Scientist: The starting design is a 63-residue minibinder: MTKEELKKELEEFLDDLYKENPELAREVVKSMKKTGKITDDMPKKEKEIAEVFKELFEKYKKK

Its target is a putative restriction endonuclease domain-containing protein from Alphaproteobacteria: MGIPTISTAPMSVEDFYAFTDGRPDEERWELIEGEPMMQASPGFFHQVIAANLITALKTRCAGTAGWTVIPGIGVRVSGASLPQPDVMVVPTPARRDHRPGAGLRHAENPLVVFEILSPSTADRDLRWKRNAYTALSSLTHYVVIAQDAIEVAVFARDAGFAERRLRSRDDAIAFADLGVTLSLDEIFRDTGL

Folding the sequences together gives this model.
């Protein structure tokens, strides 16, 4: 068995990093309630949408906005859970917030979390992640992007995190704290959808 | 966005991230390696984007 024997105690984030440091770099892992879970390999859809999100948001978050777009990094939601959203927006790290050698490898206070659905994503995992991310006091938007249609589910704090489904390229998400509006046309550009 | 424009935008993003949080930047760069094999029969735009991620991983993996 290539997976470590599960102990009677949940794996901590520290134990998780030791585990993933021993795995090939192309494997993507997240920690959910003490259980390491391997993510599906990314395909064309994930890369295109991730690139669209980074490029559309990077320039709009620059300057006085104080926000940074970050792909492929985990969010510490507890000592035993480190889900890994596809893209997020976090406060721009200040150099003085990171001591030499402290080694912060995750985010703790995202403003926005984007998940790009894979064919194998289970409904239970989506509900768990929705609850985990929307419980973070920093979060204003959790955005779930379908891969097989122009469809986005938005969970916004100013709407009590009620689900809003968008299905037109002209539909848009307003991120008031960023001063940014992101259209579905921008999200799905070059996907062929 | 062209391949060159995309690469330039992502390079600026990574350079800025390395200045502010090098440990986090290294984790982001590692995530870029997760791309699949680049093949000649991929759609042109898919191939271009995959090439950018691969080129950036190779450029930044030593930092």
């Amino acid at each position: 068995m290539g997976i470590p024997t599960i102990s009677t105690a949940p794996m901590s984030v520290e134990d998780f990093y030791a585990f993933t440091d021993g795995r090939p770099d192309e494997e993507r892992w997240e920690l959910i309630e003490g259980e390491p879970m391997m993510q599906a390999s990314p395909g064309f859809f994930h890369q295109v949408i991730a690139a669209n999100l980074i490029t559309a948001l990077k320039t709009r978050c620059a300057g006085t906005a104080g926000w940074t777009v970050i792909p492929g990094i985990g969010v510490r939601v507890s000592g035993a859970s480190l889900p890994q959203p596809d893209v997020m927006v976090v406060p721009t790290p200040a150099r003085r917030d990171h001591r030499p050698g402290a080694g912060l490898r995750h985010a703790e206070n995202p403003l926005v979390v984007f998940e790009i659905l894979s064919p194998s994503t289970a409904d239970r995992d989506l509900r768990w992640k929705r609850n985990a991310y929307t419980a973070l006091s920093s979060l204003t938007h959790y955005v779930v992007i379908a891969q097989d249609a122009i469809e986005v589910a938005v969970f916004a704090r100013d709407a009590g995190f009620a689900e809003r489904r968008l299905r037109s390229r002209d539909d848009a998400i307003a991120f008031a704290d960023l001063g940014v509006t992101l259209s579905l046309d921008e999200i799905f550009r070059d996907t062929g959808l | 966005m062209t391949k060159e424009e995309l690469k330039k935008e992502l390079e600026e993003f990574l350079d800025d991230l390395y200045k502010e949080n090098p440990e986090l930047a290294r984790e982001v760069v590692k995530s870029m390696k997760k791309t699949g094999k680049i093949t000649d029969d991929m759609p042109k735009k898919e191939k271009e984007i995959a090439e950018v991620f691969k080129e950036l991983f190779e450029k930044y993996k030593k930092k």

How does the binder sit?

Colleague: Its first helix lies against target I54, K58 and P71, its second against I70, I73 and R105, and its third against Q47, V48 and A51. All structures and outcomes here are computed, not measured.

Scientist: Binder L24 touches target I70, I73, R105 and H106, while T35, also in helix 2, has no steady partner. How do L24F and T35R alter recognition?

Colleague: Predicted recognition improves greatly, making this the working design. The pose shifts. F24 meets target I70, I73, H106 and A107, with a backbone hydrogen bond to L104. R35 hydrogen-bonds to target H46 and Q47 and forms a salt bridge with D86, despite nearby R28. The ring may fill a hydrophobic patch while arginine reaches polar partners, but their contributions aren't separated.

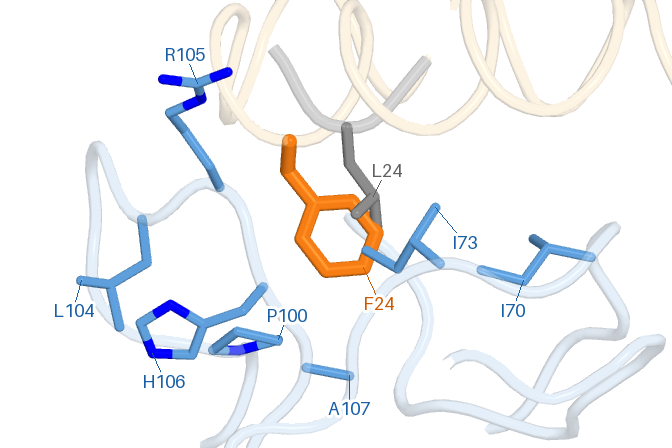
L24F, with the old side chain gray, the new one orange, and target residues including I70, I73 and H106 blue. In every panel, a dashed line is a polar contact in that particular model; the text counts only contacts that most of the models share.

Scientist: Binder E9 contacts target K58, and E23 contacts target G103. Verdict on E9R with E23R?

Colleague: Strongly detrimental in the prediction, with no reliable placement. Both charge reversals may bring repulsion near target K58 and R105.

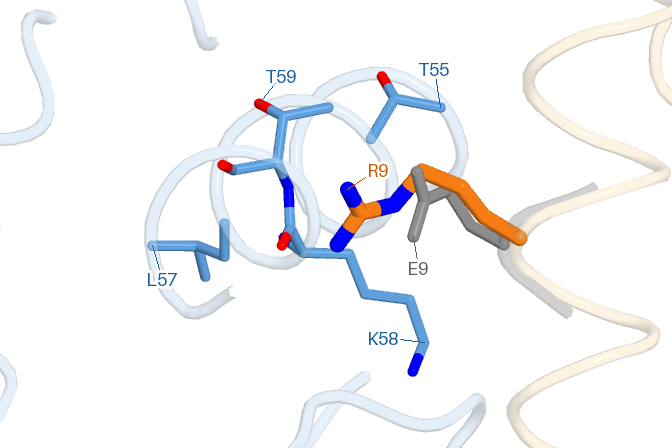
E9R, overlaid on the earlier pose, with target T55 and K58.

Scientist: Binder M1 rests on target A51 and T55, and loop residue N21 grazes the target around G103. Say we made M1D and N21Y. Gain, loss or no real change?

Colleague: A large predicted loss. The pose is uncertain, though aspartate may suit methionine's uncharged site poorly.

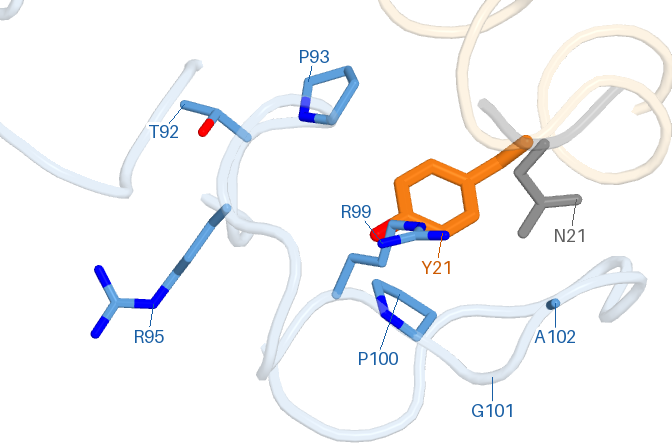
N21Y, overlaid on the earlier pose, with target R99 and P100.

Scientist: Binder E20, in helix 1, touches target P93. E46, in helix 3, touches target F44 and Q47. Is binding better with E20W and E46A?

Colleague: No, it is predicted to be much worse. No dependable pose emerges to explain why.

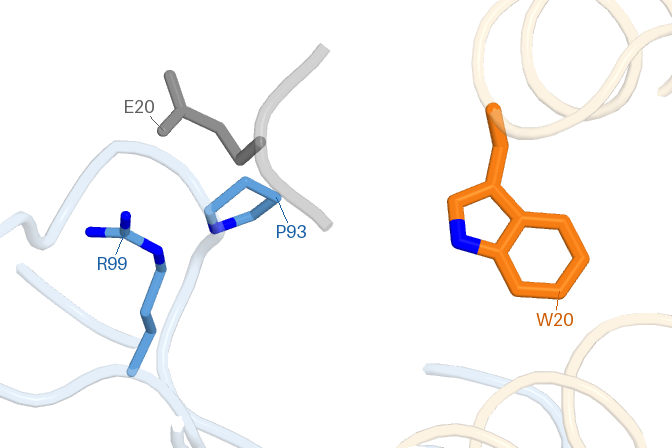
E20W, overlaid on the earlier pose, with target P93 and R99.

Scientist: Binder D16 lacks a steady contact, a turn from E20 on target P93. Would D16R and E20H bind any differently from the working design?

Colleague: Yes, far more weakly by prediction, without a settled pose. Losing negative charge near target R99 might contribute.

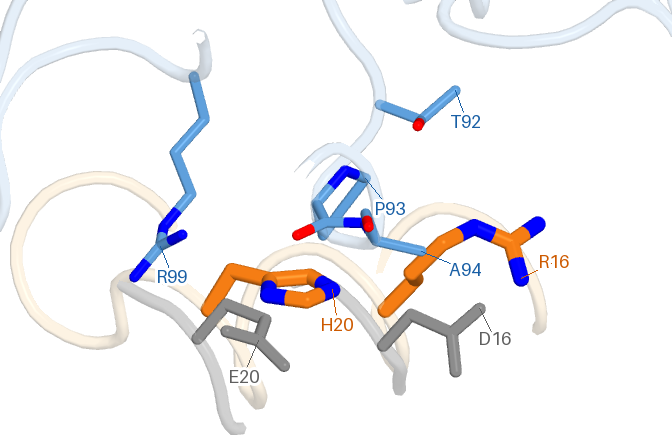
E20H and D16R, overlaid on the earlier pose, with target P93 and R99.

Scientist: Binder M1 meets target A51 and T55. K33, in helix 2, touches target D25 and pairs with E26. Would you expect M1T and K33Y to loosen the hold?

Colleague: Yes, the modelled hold loosens sharply. New contacts are uncertain, but removing the salt bridge is a plausible cost.

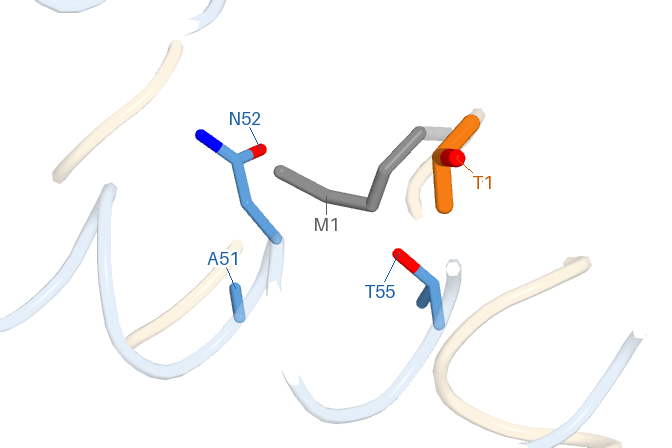
M1T, overlaid on the earlier pose, with target A51 and T55.

Scientist: Binder R35 bonds with target H46, Q47 and D86, and loop residue P43 leans on target F44. How do R35V and P43R alter recognition?

Colleague: Predicted recognition worsens greatly, leaving no trustworthy pose. Valine cannot supply arginine's side-chain bonds, and losing proline may unsettle the loop.

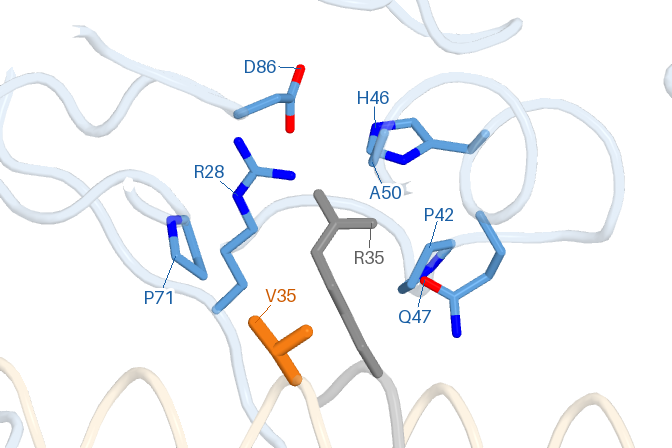
R35V, overlaid on the earlier pose, with target H46, Q47 and D86.

Scientist: Binder F24 sits against target I70 and I73, and K33 pairs with target E26. Verdict on F24S with K33E?

Colleague: Highly detrimental, as computed, and the candidate cannot be placed reliably. Serine probably leaves the hydrophobic patch unfilled, while glutamate would face acidic neighbours.

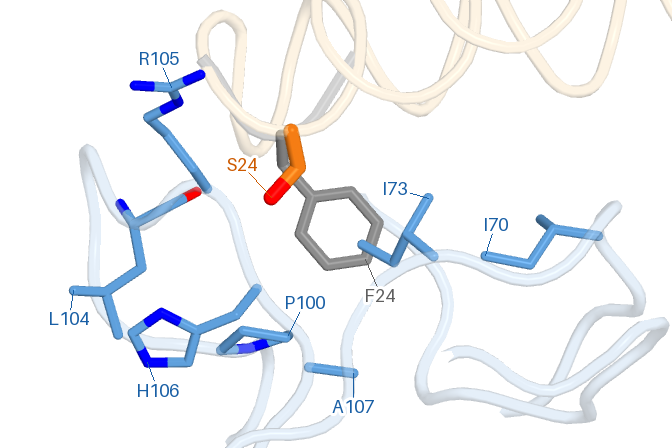
F24S, overlaid on the earlier pose, with target I70, I73 and H106.

Scientist: Binder K33 and R35 form salt bridges with target E26 and D86, respectively. Say we made K33F and R35D. Gain, loss or neither?

Colleague: A large predicted loss, with the pose unresolved. Neither bridge can survive, and aspartate may repel target D86.

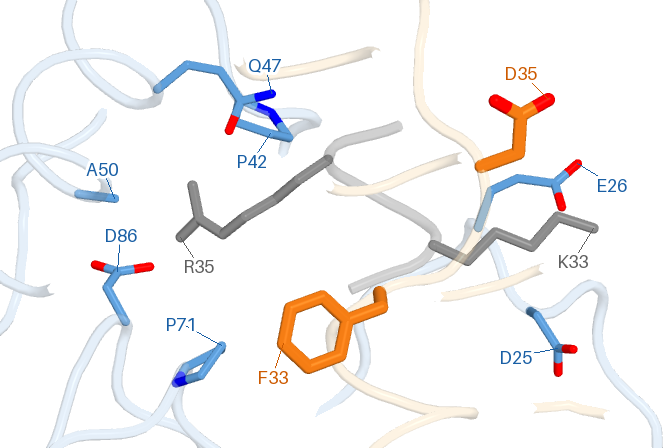
R35D and K33F, overlaid on the earlier pose, with target E26, Q47 and D86.

Scientist: Binder E20 touches target P93, and binder A50 just brushes target Q47. Is binding better with E20M and A50T?

Colleague: No, predicted binding is far worse. There is no reliable pose, and those sparse contacts don't explain it.

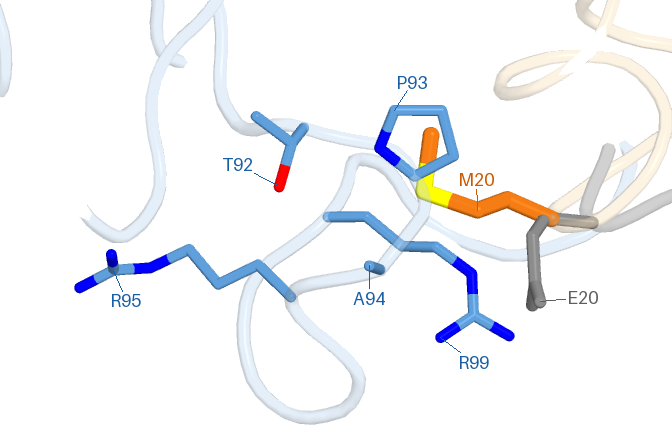
E20M, overlaid on the earlier pose, with target P93 and R95.

Scientist: Binder K34 lies against target E26 and R28, while R35 bonds with target H46, Q47 and D86. Would K34I and R35N bind any differently?

Colleague: Yes, much more weakly in the model, with placement uncertain. Asparagine may be too short to replace arginine's network.

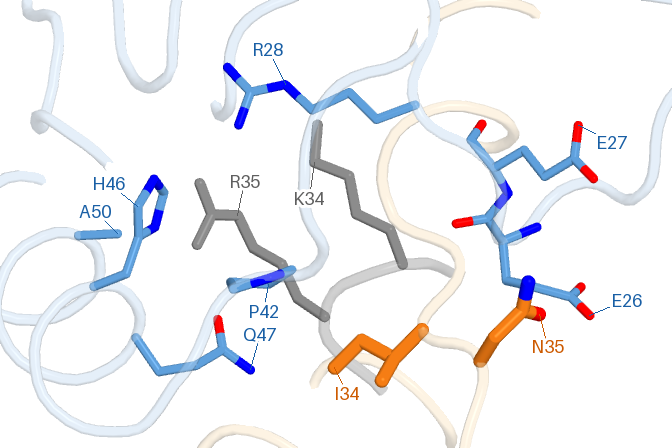
R35N and K34I, overlaid on the earlier pose, with target R28, H46 and Q47.

Scientist: Binder K34 sits near the like charge of target R28, and E46 touches target F44 and Q47. Would you expect K34S and E46Y to loosen the hold?

Colleague: No, the predicted hold tightens greatly, and both changes join the working design. S34 touches target R28 and P42, and its backbone hydrogen-bonds to Q47. Y46 lies against target V48 and A51 and hydrogen-bonds to N52, D190 and the backbone of R189. Serine probably relieves repulsion, while tyrosine combines a packing ring with a polar tip. Either or both could drive the gain.

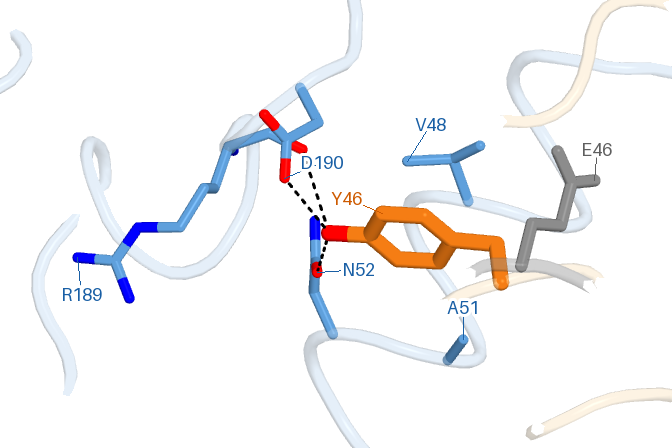
E46Y, with the old binder overlaid on the new pose, beside target V48, N52 and D190.

Scientist: Binder D16 now touches target P93, and E23 touches target R105. How do D16M and E23M alter recognition?

Colleague: Predicted recognition worsens greatly. Both methionines keep the same partners, so contacts alone don't explain it. Lost negative charge near target R105 might matter.

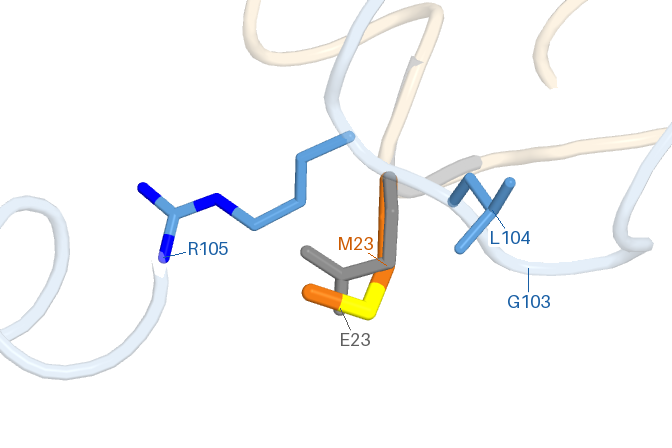
E23M with target G103, L104 and R105.

Scientist: Binder E27 forms a salt bridge with target R105, and Y46 bonds with target N52 and D190. Verdict on E27K with Y46D?

Colleague: Severely detrimental by prediction, with no dependable pose. Each change could put like charges together, at target R105 and D190 respectively.

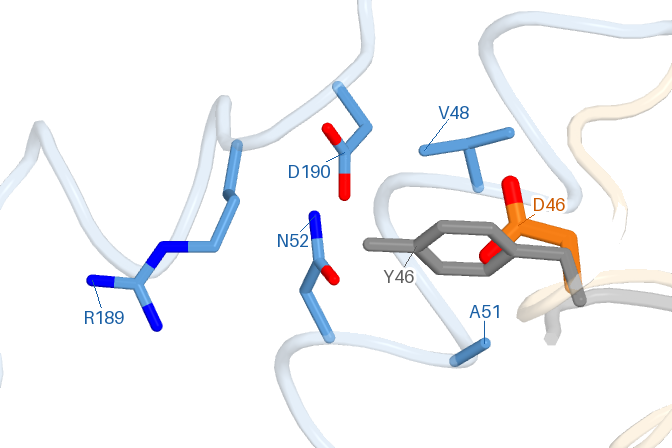
Y46D, overlaid on the earlier pose, with target N52 and D190.

Scientist: Binder K33 touches target D25 and E26, while R35 hydrogen-bonds to target H46 and Q47. Is binding better with K33F and R35N?

Colleague: No, it is computed to be much worse. F33 finds no steady partner, and N35 only touches target P42. The pose shifts, taking binder F13 off target T68, I70 and P93. The lost contacts may have helped position the whole binder.

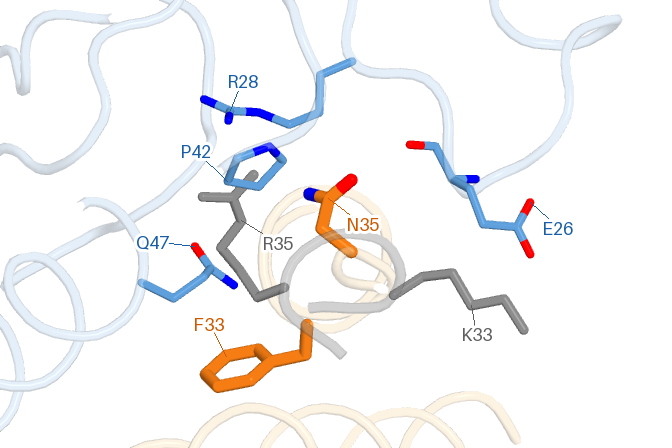
R35N and K33F, with the old binder overlaid on the new pose, beside target E26, P42 and Q47.

Scientist: Binder K30 grazes target T20, and K45 grazes target R189 and D190. Would K30Q and K45R bind any differently?

Colleague: Yes, far more weakly in the prediction, without a reliable pose. Such marginal contacts don't account for the drop.

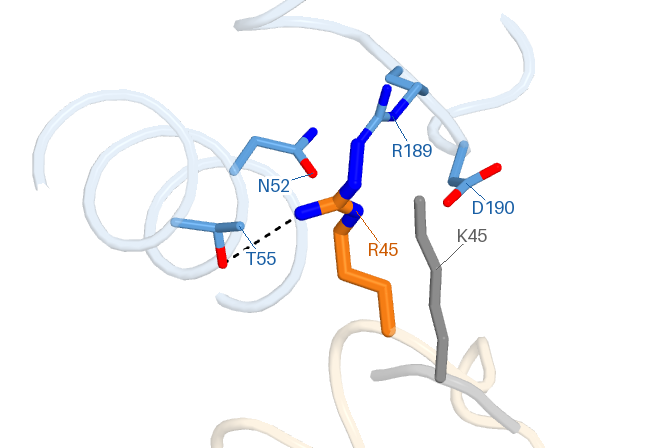
K45R with target N52, T55, R189 and D190.

Scientist: Which candidate is best overall?

Colleague: The one carrying L24F, K34S, T35R and E46Y, predicted to bind far better than the start, with a confidently modelled interface: MTKEELKKELEEFLDDLYKENPEFAREVVKSMKSRGKITDDMPKKYKEIAEVFKELFEKYKKK

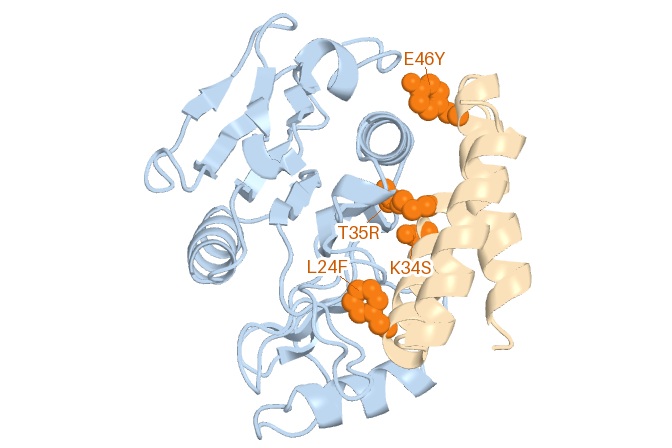
The final complex, with the target pale blue, the binder pale orange and the changed side chains as orange spheres.

Scientist: What does this target want from a binder?

Colleague: The predictions favor an aromatic ring at binder position 24, against target I73 and H106, and a long hydrogen-bond donor, arginine, at 35 for target H46 and Q47. They favor small, neutral serine at 34 beside target R28, and tyrosine at 46 for target V48, N52 and D190. Binder F13, V28 and F53 add hydrophobic packing around target I70 and P71, while E27 pairs with target R105.

Because the changes come in pairs, each single preference is an inference. With that caution, the predictions favor keeping the binder's acids at 9, 16, 20, 23 and 27 and its lysine at 33. They argue against shrinking 24, 35 or 46, and against facing the target's charges with like ones.